# Side-chain replacements in a minibinder against a RimJ/RimL acetyltransferase

The starting design is a 63-residue minibinder modelled against a RimJ/RimL family protein N-acetyltransferase from Actinomycetes. All structures and outcomes here are computed, and none is measured.

Target sequence: MVGPFSTSRLILRTFTLGDLDDVWAYQRRPEVARFMSWSARDREQSRCSLQQMVREDGLRVEGDCLTLAVVRRDTGRVVGHVELVWRSREHRRGELGYVLDPRHQGHGYATEAATAMLRYGFETFGLHRIVARCSTRNTASAQLMERLGMRREAHFRECAFGKGEWRDEYVYALLHAEWTRTAHRRGG

Starting design: MFFMSQLERDARRFVRFNKRELGFDEERVLEAFQFQFGIDFDGSDPEFRHIARMLRRIYREVA

Predicted starting complex, target first:
Amino acid sequence: MVGPFSTSRLILRTFTLGDLDDVWAYQRRPEVARFMSWSARDREQSRCSLQQMVREDGLRVEGDCLTLAVVRRDTGRVVGHVELVWRSREHRRGELGYVLDPRHQGHGYATEAATAMLRYGFETFGLHRIVARCSTRNTASAQLMERLGMRREAHFRECAFGKGEWRDEYVYALLHAEWTRTAHRRGG
Amino acid sequence: MFFMSQLERDARRFVRFNKRELGFDEERVLEAFQFQFGIDFDGSDPEFRHIARMLRRIYREVA
């Protein structure tokens, strides 16, 4: 079981079934679901999602996802999650994702949480390369990836169909060596 | 890096959990996916039939 990790304002920890009310509070929002493969969730859909996230507590085999609750230290509330998927054991590749409750945006929490997960992936788990993806229309996510120091490597046109439309995706990447060159400037 | 859509990535995580952790058979996995992702495999949208075929393939690949 991975974590918990502490940052200046957050705790990143594994989910428990007791997190349901907080998880549903953000998963029920249409703006959270807008760029996801799922639609705004009712409580039972969030319960099923939470059951899965509770089990995503470590990276043991290729294909595993590590999913951590983003908890505000000052309130103890879950305000989103960050995830890391182990894409390739042979080439030491991972993929970063996150979801943040929009009512808590504008405070740098997503950047802080994603930075902590990148640190785990590069410095503890030993990945060589981590990618992140977003819809080209999700400018907030693209800007976050750039703030993390990731480089845009691809624009895939009409690569995914969802919610009645074809979507373009950006792919951003960060190498361990690039992470190491800037890690001390970003703080801990 | 081989391209894999966001939906296929989410489907792999979903099938892995429901098969390995919950012990669902193939049909139960498809039913649960329809509920969780808001997809109706019996509907008229041909894209949903492609998604069902993808799920059955993934189910067979997950040991």
């Amino acid at each position: 079981m991975v974590g918990p990790f502490s940052t200046s304002r957050l705790i990143l920890r594994t989910f428990t079934l007791g997190d349901l009310d907080d998880v549903w509070a953000y998963q029920r929002r249409p703006e959270v679901a807008r760029f996801m493969s799922w639609s705004a969730r009712d409580r039972e859909q969030s319960r099923c999602s939470l059951q899965q996230m509770v089990r995503e507590d470590g990276l043991r085999v290729e294909g595993d996802c590590l999913t951590l609750a983003v908890v505000r230290r000052d309130t103890g509330r879950v305000v989103g999650h960050v995830e890391l998927v182990w894409r390739s054991r042979e080439h030491r590749r991972g993929e970063l994702g996150y979801v943040l409750d929009p009512r808590h945006q504008g405070h740098g929490y997503a950047t802080e949480a994603a930075t902590a997960m990148l640190r785990y992936g590069f410095e503890t788990f030993g990945l060589h390369r981590i990618v992140a993806r977003c819809s080209t229309r999700n400018t907030a996510s693209a800007q976050l990836m750039e703030r993390l120091g990731m480089r845009r490597e691809a624009h895939f046109r009409e690569c995914a169909f969802g919610k009645g439309e074809w979507r373009d995706e950006y792919v951003y990447a960060l190498l361990h060596a690039e992470w190491t060159r800037t890690a001390h400037r970003r703080g801990g | 890096m081989f391209f894999m859509s966001q939906l296929e990535r989410d489907a792999r995580r979903f099938v892995r959990f429901n098969k390995r952790e919950l012990g669902f058979d193939e049909e139960r996995v498809l039913e649960a996916f329809q509920f969780q992702f808001g997809i109706d495999f019996d509907g008229s949208d041909p894209e949903f039939r492609h998604i069902a075929r993808m799920l059955r393939r993934i189910y067979r690949e997950v040991a």

The binder's first helix supplies most of the charged contacts: R9 pairs with target E95, R13 with target E56 and E83, R16 with target D64, and E21 with target R55. On the same helix, D10 hydrogen-bonds to target S37, and F17 rests against target Q51, Q52 and R55. The second helix, through F35, Q36 and F37, meets the target's E44–Q45 helical segment and S37–W38 loop. Binder F3 and E47 lie against the target strand running through F156, C159 and F161.

Each candidate is built from, and compared with, the best design so far, called the reference.

## R9F and F14P

With R9F and F14P, predicted affinity falls steeply, and no reliable pose emerges. In the reference, binder R9 lies against target R87 and R133 while pairing with E95, and binder F14 only grazes target Q52. Phenylalanine cannot form that salt bridge, and proline tends to break a helix, so either first-helix replacement could be responsible.

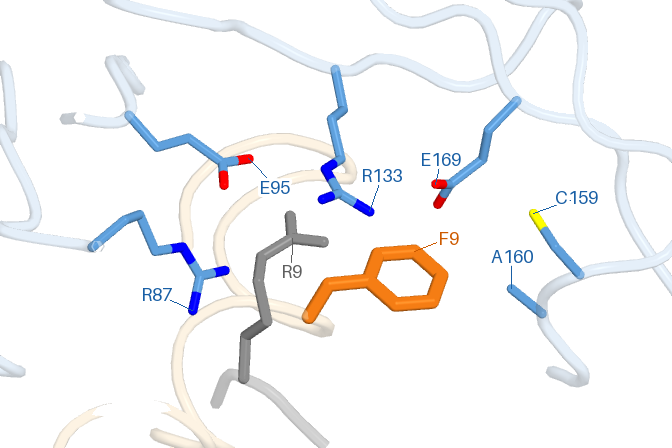
R9F is shown near target R87, E95 and R133, with the old side chain gray, the new one orange and target residues blue. Throughout, dashed lines are the polar contacts of just the one model drawn; only those that persist from model to model count as bonds in the text.

## R13K and F37Q

The candidate carrying R13K and F37Q underperforms in silico. Binder K13 retains the contacts with target C65 and E83 but loses E56, perhaps because lysine bridges two carboxylates less readily than arginine. Binder Q37 still touches target W38 and adds hydrogen bonds to S37, while binder Q36 loses its bond to the target Q45 backbone.

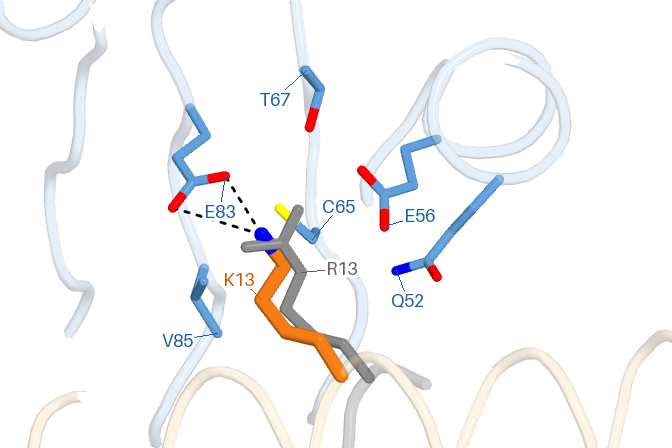
R13K is shown with target E56, C65 and E83.

## M4E and F37V

M4E with F37V leaves predicted affinity essentially unchanged. In the binder's N-terminal loop, M4 hardly reaches target R133, whereas E4 bonds to it through the backbone and pairs with target R87. The smaller binder V37 keeps target W38 but loses S37, as does binder D10. Gains and losses may cancel.

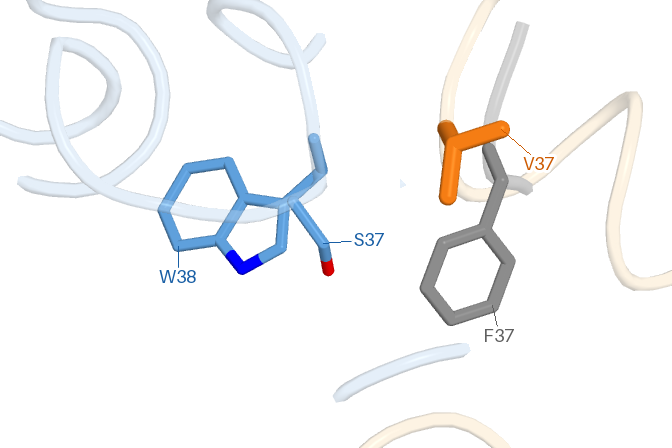
F37V is shown beside target S37 and W38.

## F3N and Q36N

Combining F3N and Q36N brings a large fall in predicted affinity and leaves the pose uncertain. The first removes the binder ring that covers target F156 and C159. The second shortens the side chain that reaches target Q45. Either loss could matter.

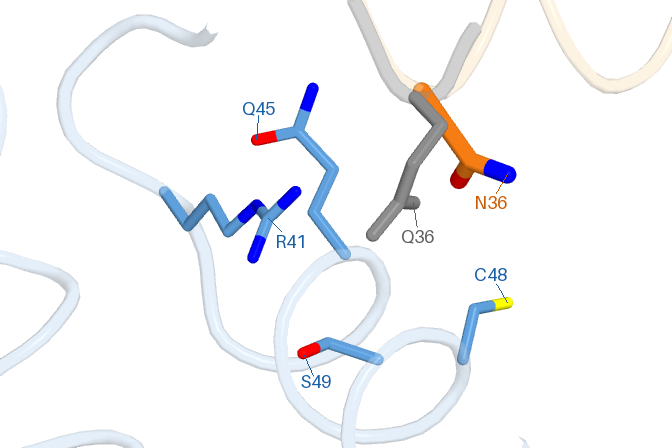
Q36N, overlaid on the reference pose, is shown with target R41, Q45, C48 and S49.

## F2R and L7M

The F2R and L7M candidate underperforms badly in silico, with no dependable placement on the target. Binder F2 has no persistent target contact, and binder L7 only brushes target S37, so the contacts do not explain the result.

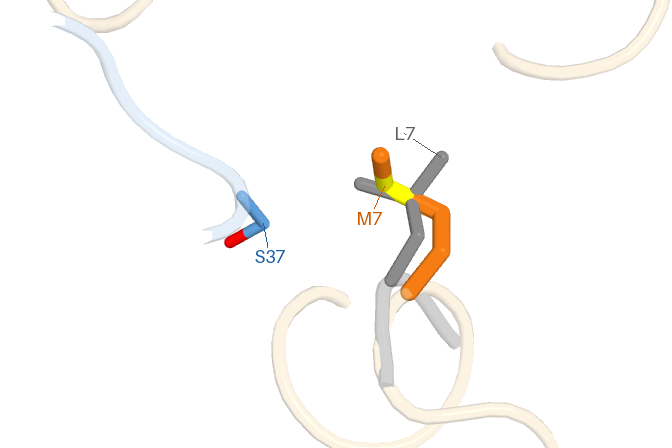
L7M, overlaid on the reference pose, is shown near target S37.

## F14N and E21K

After F14N and E21K, predicted affinity holds about level. Binder N14 turns a marginal contact with target Q52 into a hydrogen bond. Binder K21 gives up the salt bridge to target R55 and rests against it despite their like charges. New contacts, including binder R9 with target E169, may compensate.

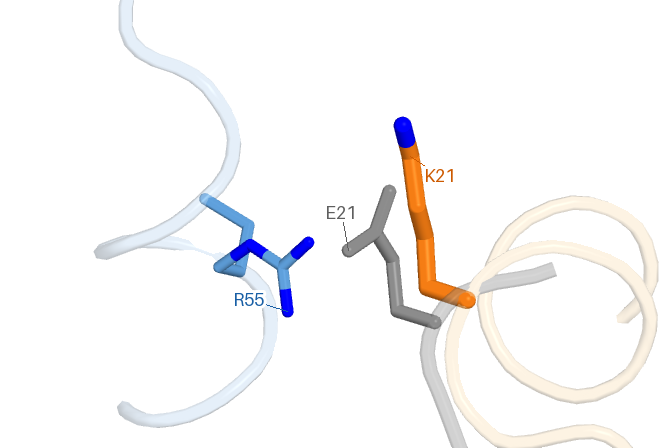
E21K is shown beside target R55.

## F3Y and Q36W

F3Y together with Q36W underperforms the reference in silico. Binder Y3 preserves the packing on target F156 and C159 and extends to E169, which also pairs with binder R9. Binder W36 lies against target R41, C48 and S49 but abandons Q45. The bulky indole may fit poorly along this target helix.

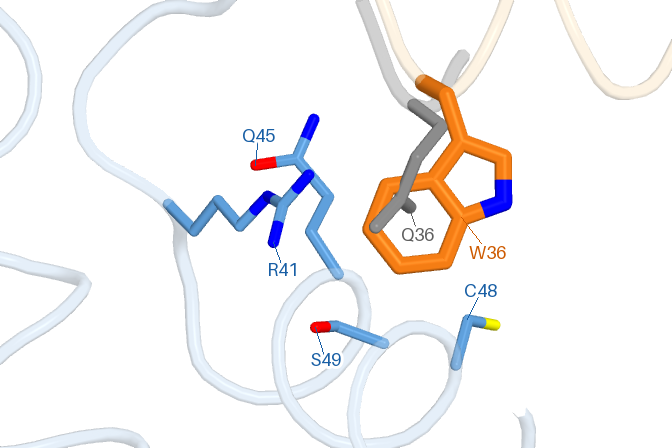
Q36W is shown with target R41, Q45, C48 and S49.

## R13A and F17Y

Predicted affinity drops sharply for R13A with F17Y, and the binder cannot be placed with confidence. Alanine can make neither of binder R13's salt bridges, to target E56 and E83. Tyrosine adds a hydroxyl where binder F17 fits against target Q51, Q52 and R55. The lost charge pairs are a plausible cause, although the hydroxyl may contribute.

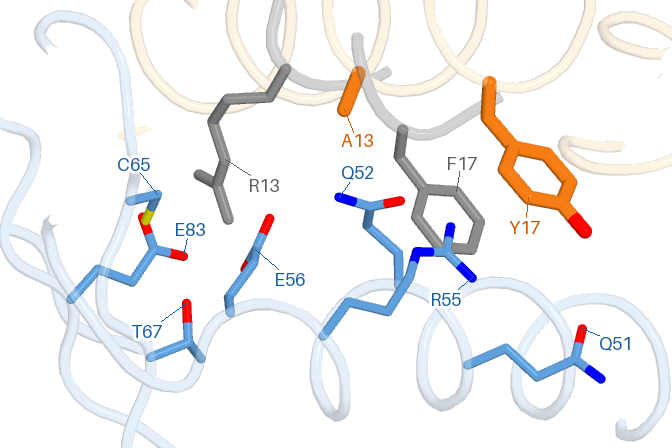
R13A and F17Y are shown with target Q51, Q52, R55, E56 and E83.

## F35L and Q36D

The pairing of F35L and Q36D underperforms by a wide margin in silico. Binder L35 keeps the backbone hydrogen bond to target Q45 but loses the ring's packing on E44 and Q45. Binder D36 leaves target Q45 for a salt bridge with R41, which apparently cannot make up for the reduced coverage of the helix.

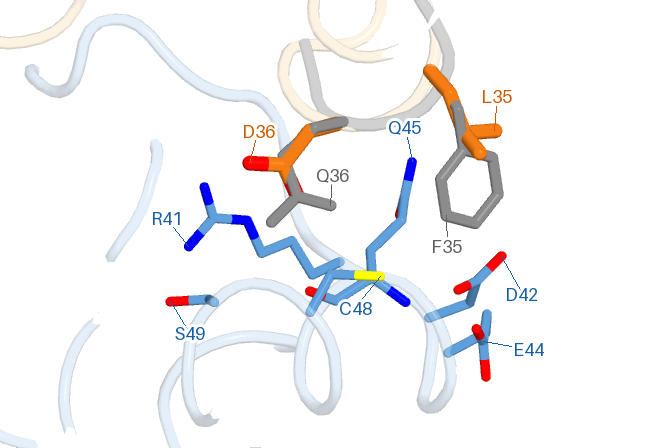
F35L and Q36D are shown with target R41, E44 and Q45.

## F2Y and R13V

With F2Y and R13V, the fall in predicted affinity is large, and the pose is unresolved. Binder F2 has no stable partner to lose. Valine, however, removes binder R13's pairing with target E56 and E83 and is less suited to a helix, making it the likelier cause.

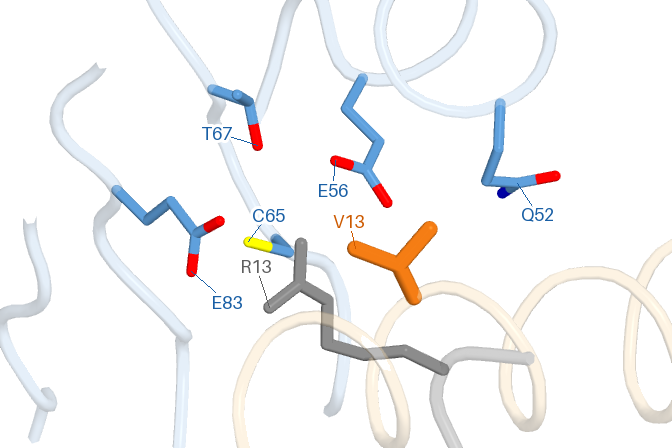
R13V is shown with target E56, C65 and E83.

## Q6L and D45N

The candidate with Q6L and D45N performs on a par with the reference in silico. Binder Q6 scarcely contacts target E169, while L6 packs against R133, C134 and E169. Binder R9 meanwhile loses its packing on target R87 and R133, possibly offsetting the gain. Binder loop position 45 has no lasting target contact in either form.

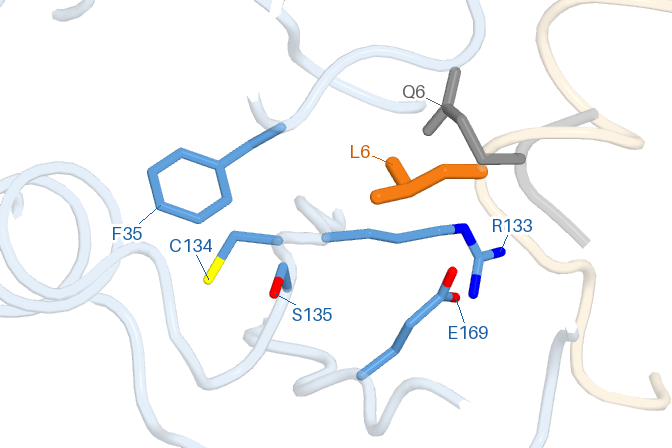
Q6L is shown with target R133, C134 and E169.

## F14R and F35L

F14R combined with F35L sends predicted affinity far lower, without a trustworthy pose. Binder position 14, marginal beside target Q52, becomes charged, and binder position 35 loses the ring that covers target E44 and Q45. Both F35L candidates fare poorly, suggesting that the ring matters, though neither isolates it.

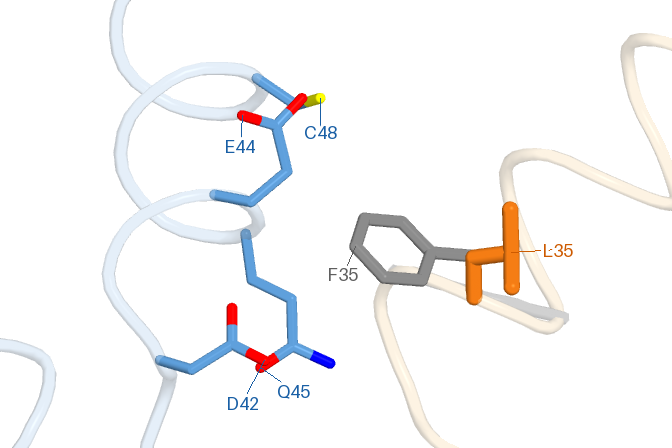
F35L, overlaid on the reference pose, is shown with target E44, Q45 and C48.

## F3Y and Q36M

Introducing F3Y and Q36M raises predicted affinity. Binder Y3 retains target F156 and C159 and hydrogen-bonds to E169, which again pairs with binder R9. Binder M36 gives up glutamine's hydrogen bond but packs along target Q45, C48 and S49.

This candidate differs from the F3Y and Q36W one only at position 36, so methionine is favored over tryptophan, perhaps because its flexible chain reaches C48 and S49 without leaving Q45. Both replacements are carried forward in the new reference.

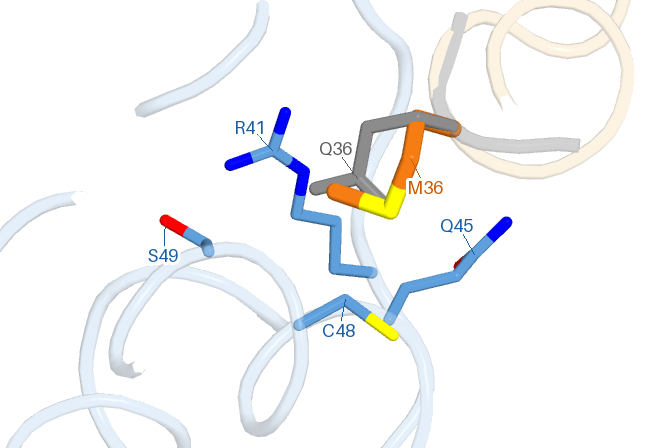
Q36M is shown with target Q45, C48 and S49.

## Y3D and F37Q

Against the updated reference, Y3D with F37Q underperforms heavily in silico and yields no convincing pose. Aspartate removes the binder ring from target F156 and C159 and would bring a negative charge near target E169. Binder Q37 also removes an aromatic partner of target W38, so the loss cannot be assigned to one position.

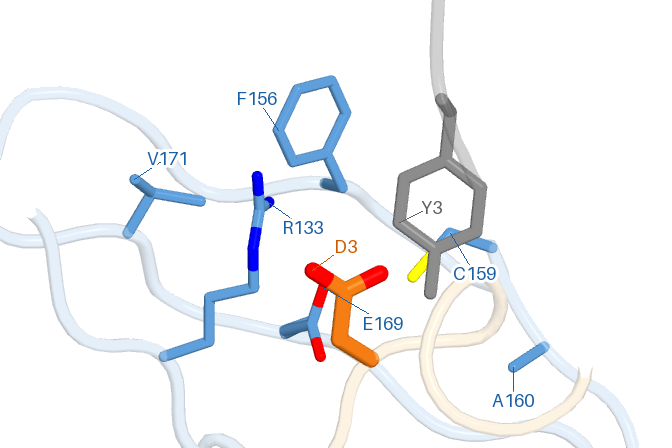
Y3D, overlaid on the reference pose, is shown with target F156, C159 and E169.

## L7S and E47W

For L7S and E47W, predicted affinity falls substantially. On the binder's third helix, W47 keeps target F161 and adds W166, while binder S7 makes only glancing contact with target S37 and F161. Binder R9 loses its salt bridge to target E169. These changes hardly explain so large a fall, and L7 may help support the binder's own fold.

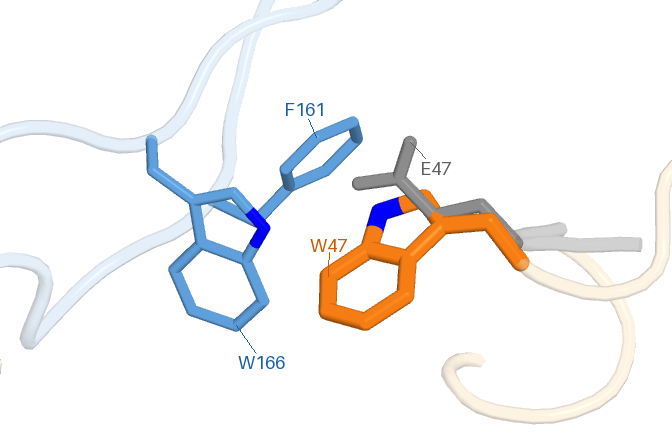
E47W is shown with target F161 and W166.

## F14L and F37W

The F14L and F37W candidate outperforms the reference in silico. Binder L14, like F14, only skims target Q52. Binder W37 maintains the packing on target W38 and adds hydrogen bonds to S37, including its backbone, and binder F35 gains contact with target C48. Tryptophan may suit this loop by combining a broad ring with a hydrogen-bond donor, although F14L could share the credit. Both replacements are retained.

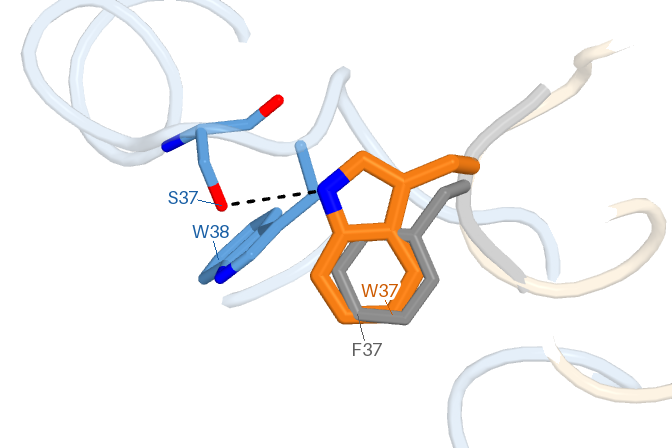
F37W is shown with target S37 and W38.

## The resulting design

The best design carries F3Y, F14L, Q36M and F37W. It far outperforms the starting design in silico, and its interface is predicted with confidence.

Final design: MFYMSQLERDARRLVRFNKRELGFDEERVLEAFQFMWGIDFDGSDPEFRHIARMLRRIYREVA

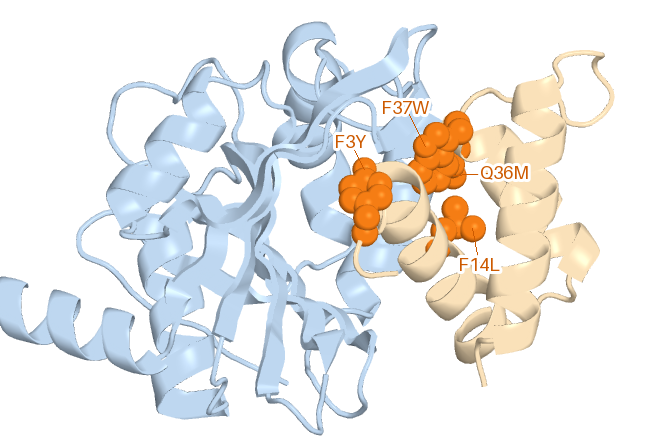
The final complex is shown with the target pale blue, the binder pale orange and the replaced side chains as orange spheres.

## What the predictions favor

Because replacements come in pairs, most positional preferences are inferences. On the binder's first helix, the predictions favor arginine at 13 to span target E56 and E83, and at 9 to pair with target E95 and E169. The best design also keeps binder D10 at target S37, F17 against target Q51, Q52 and R55, and R16 and R20 paired with target D64.

Around this charged center, the predictions favor an aromatic residue at binder position 3 over target F156 and C159, with tyrosine also reaching E169. On the second helix, they favor phenylalanine at 35 and methionine at 36 along target E44 to S49, and tryptophan at 37 beside target S37 and W38.

Binder changes to avoid, on these predictions, include small polar residues at 3, loss of arginine at 9 or 13, leucine at 35, tryptophan or short polar residues at 36, and proline in the first helix. Positions 2 and 7 warrant caution despite their sparse contacts, and added contacts alone do not ensure higher predicted affinity.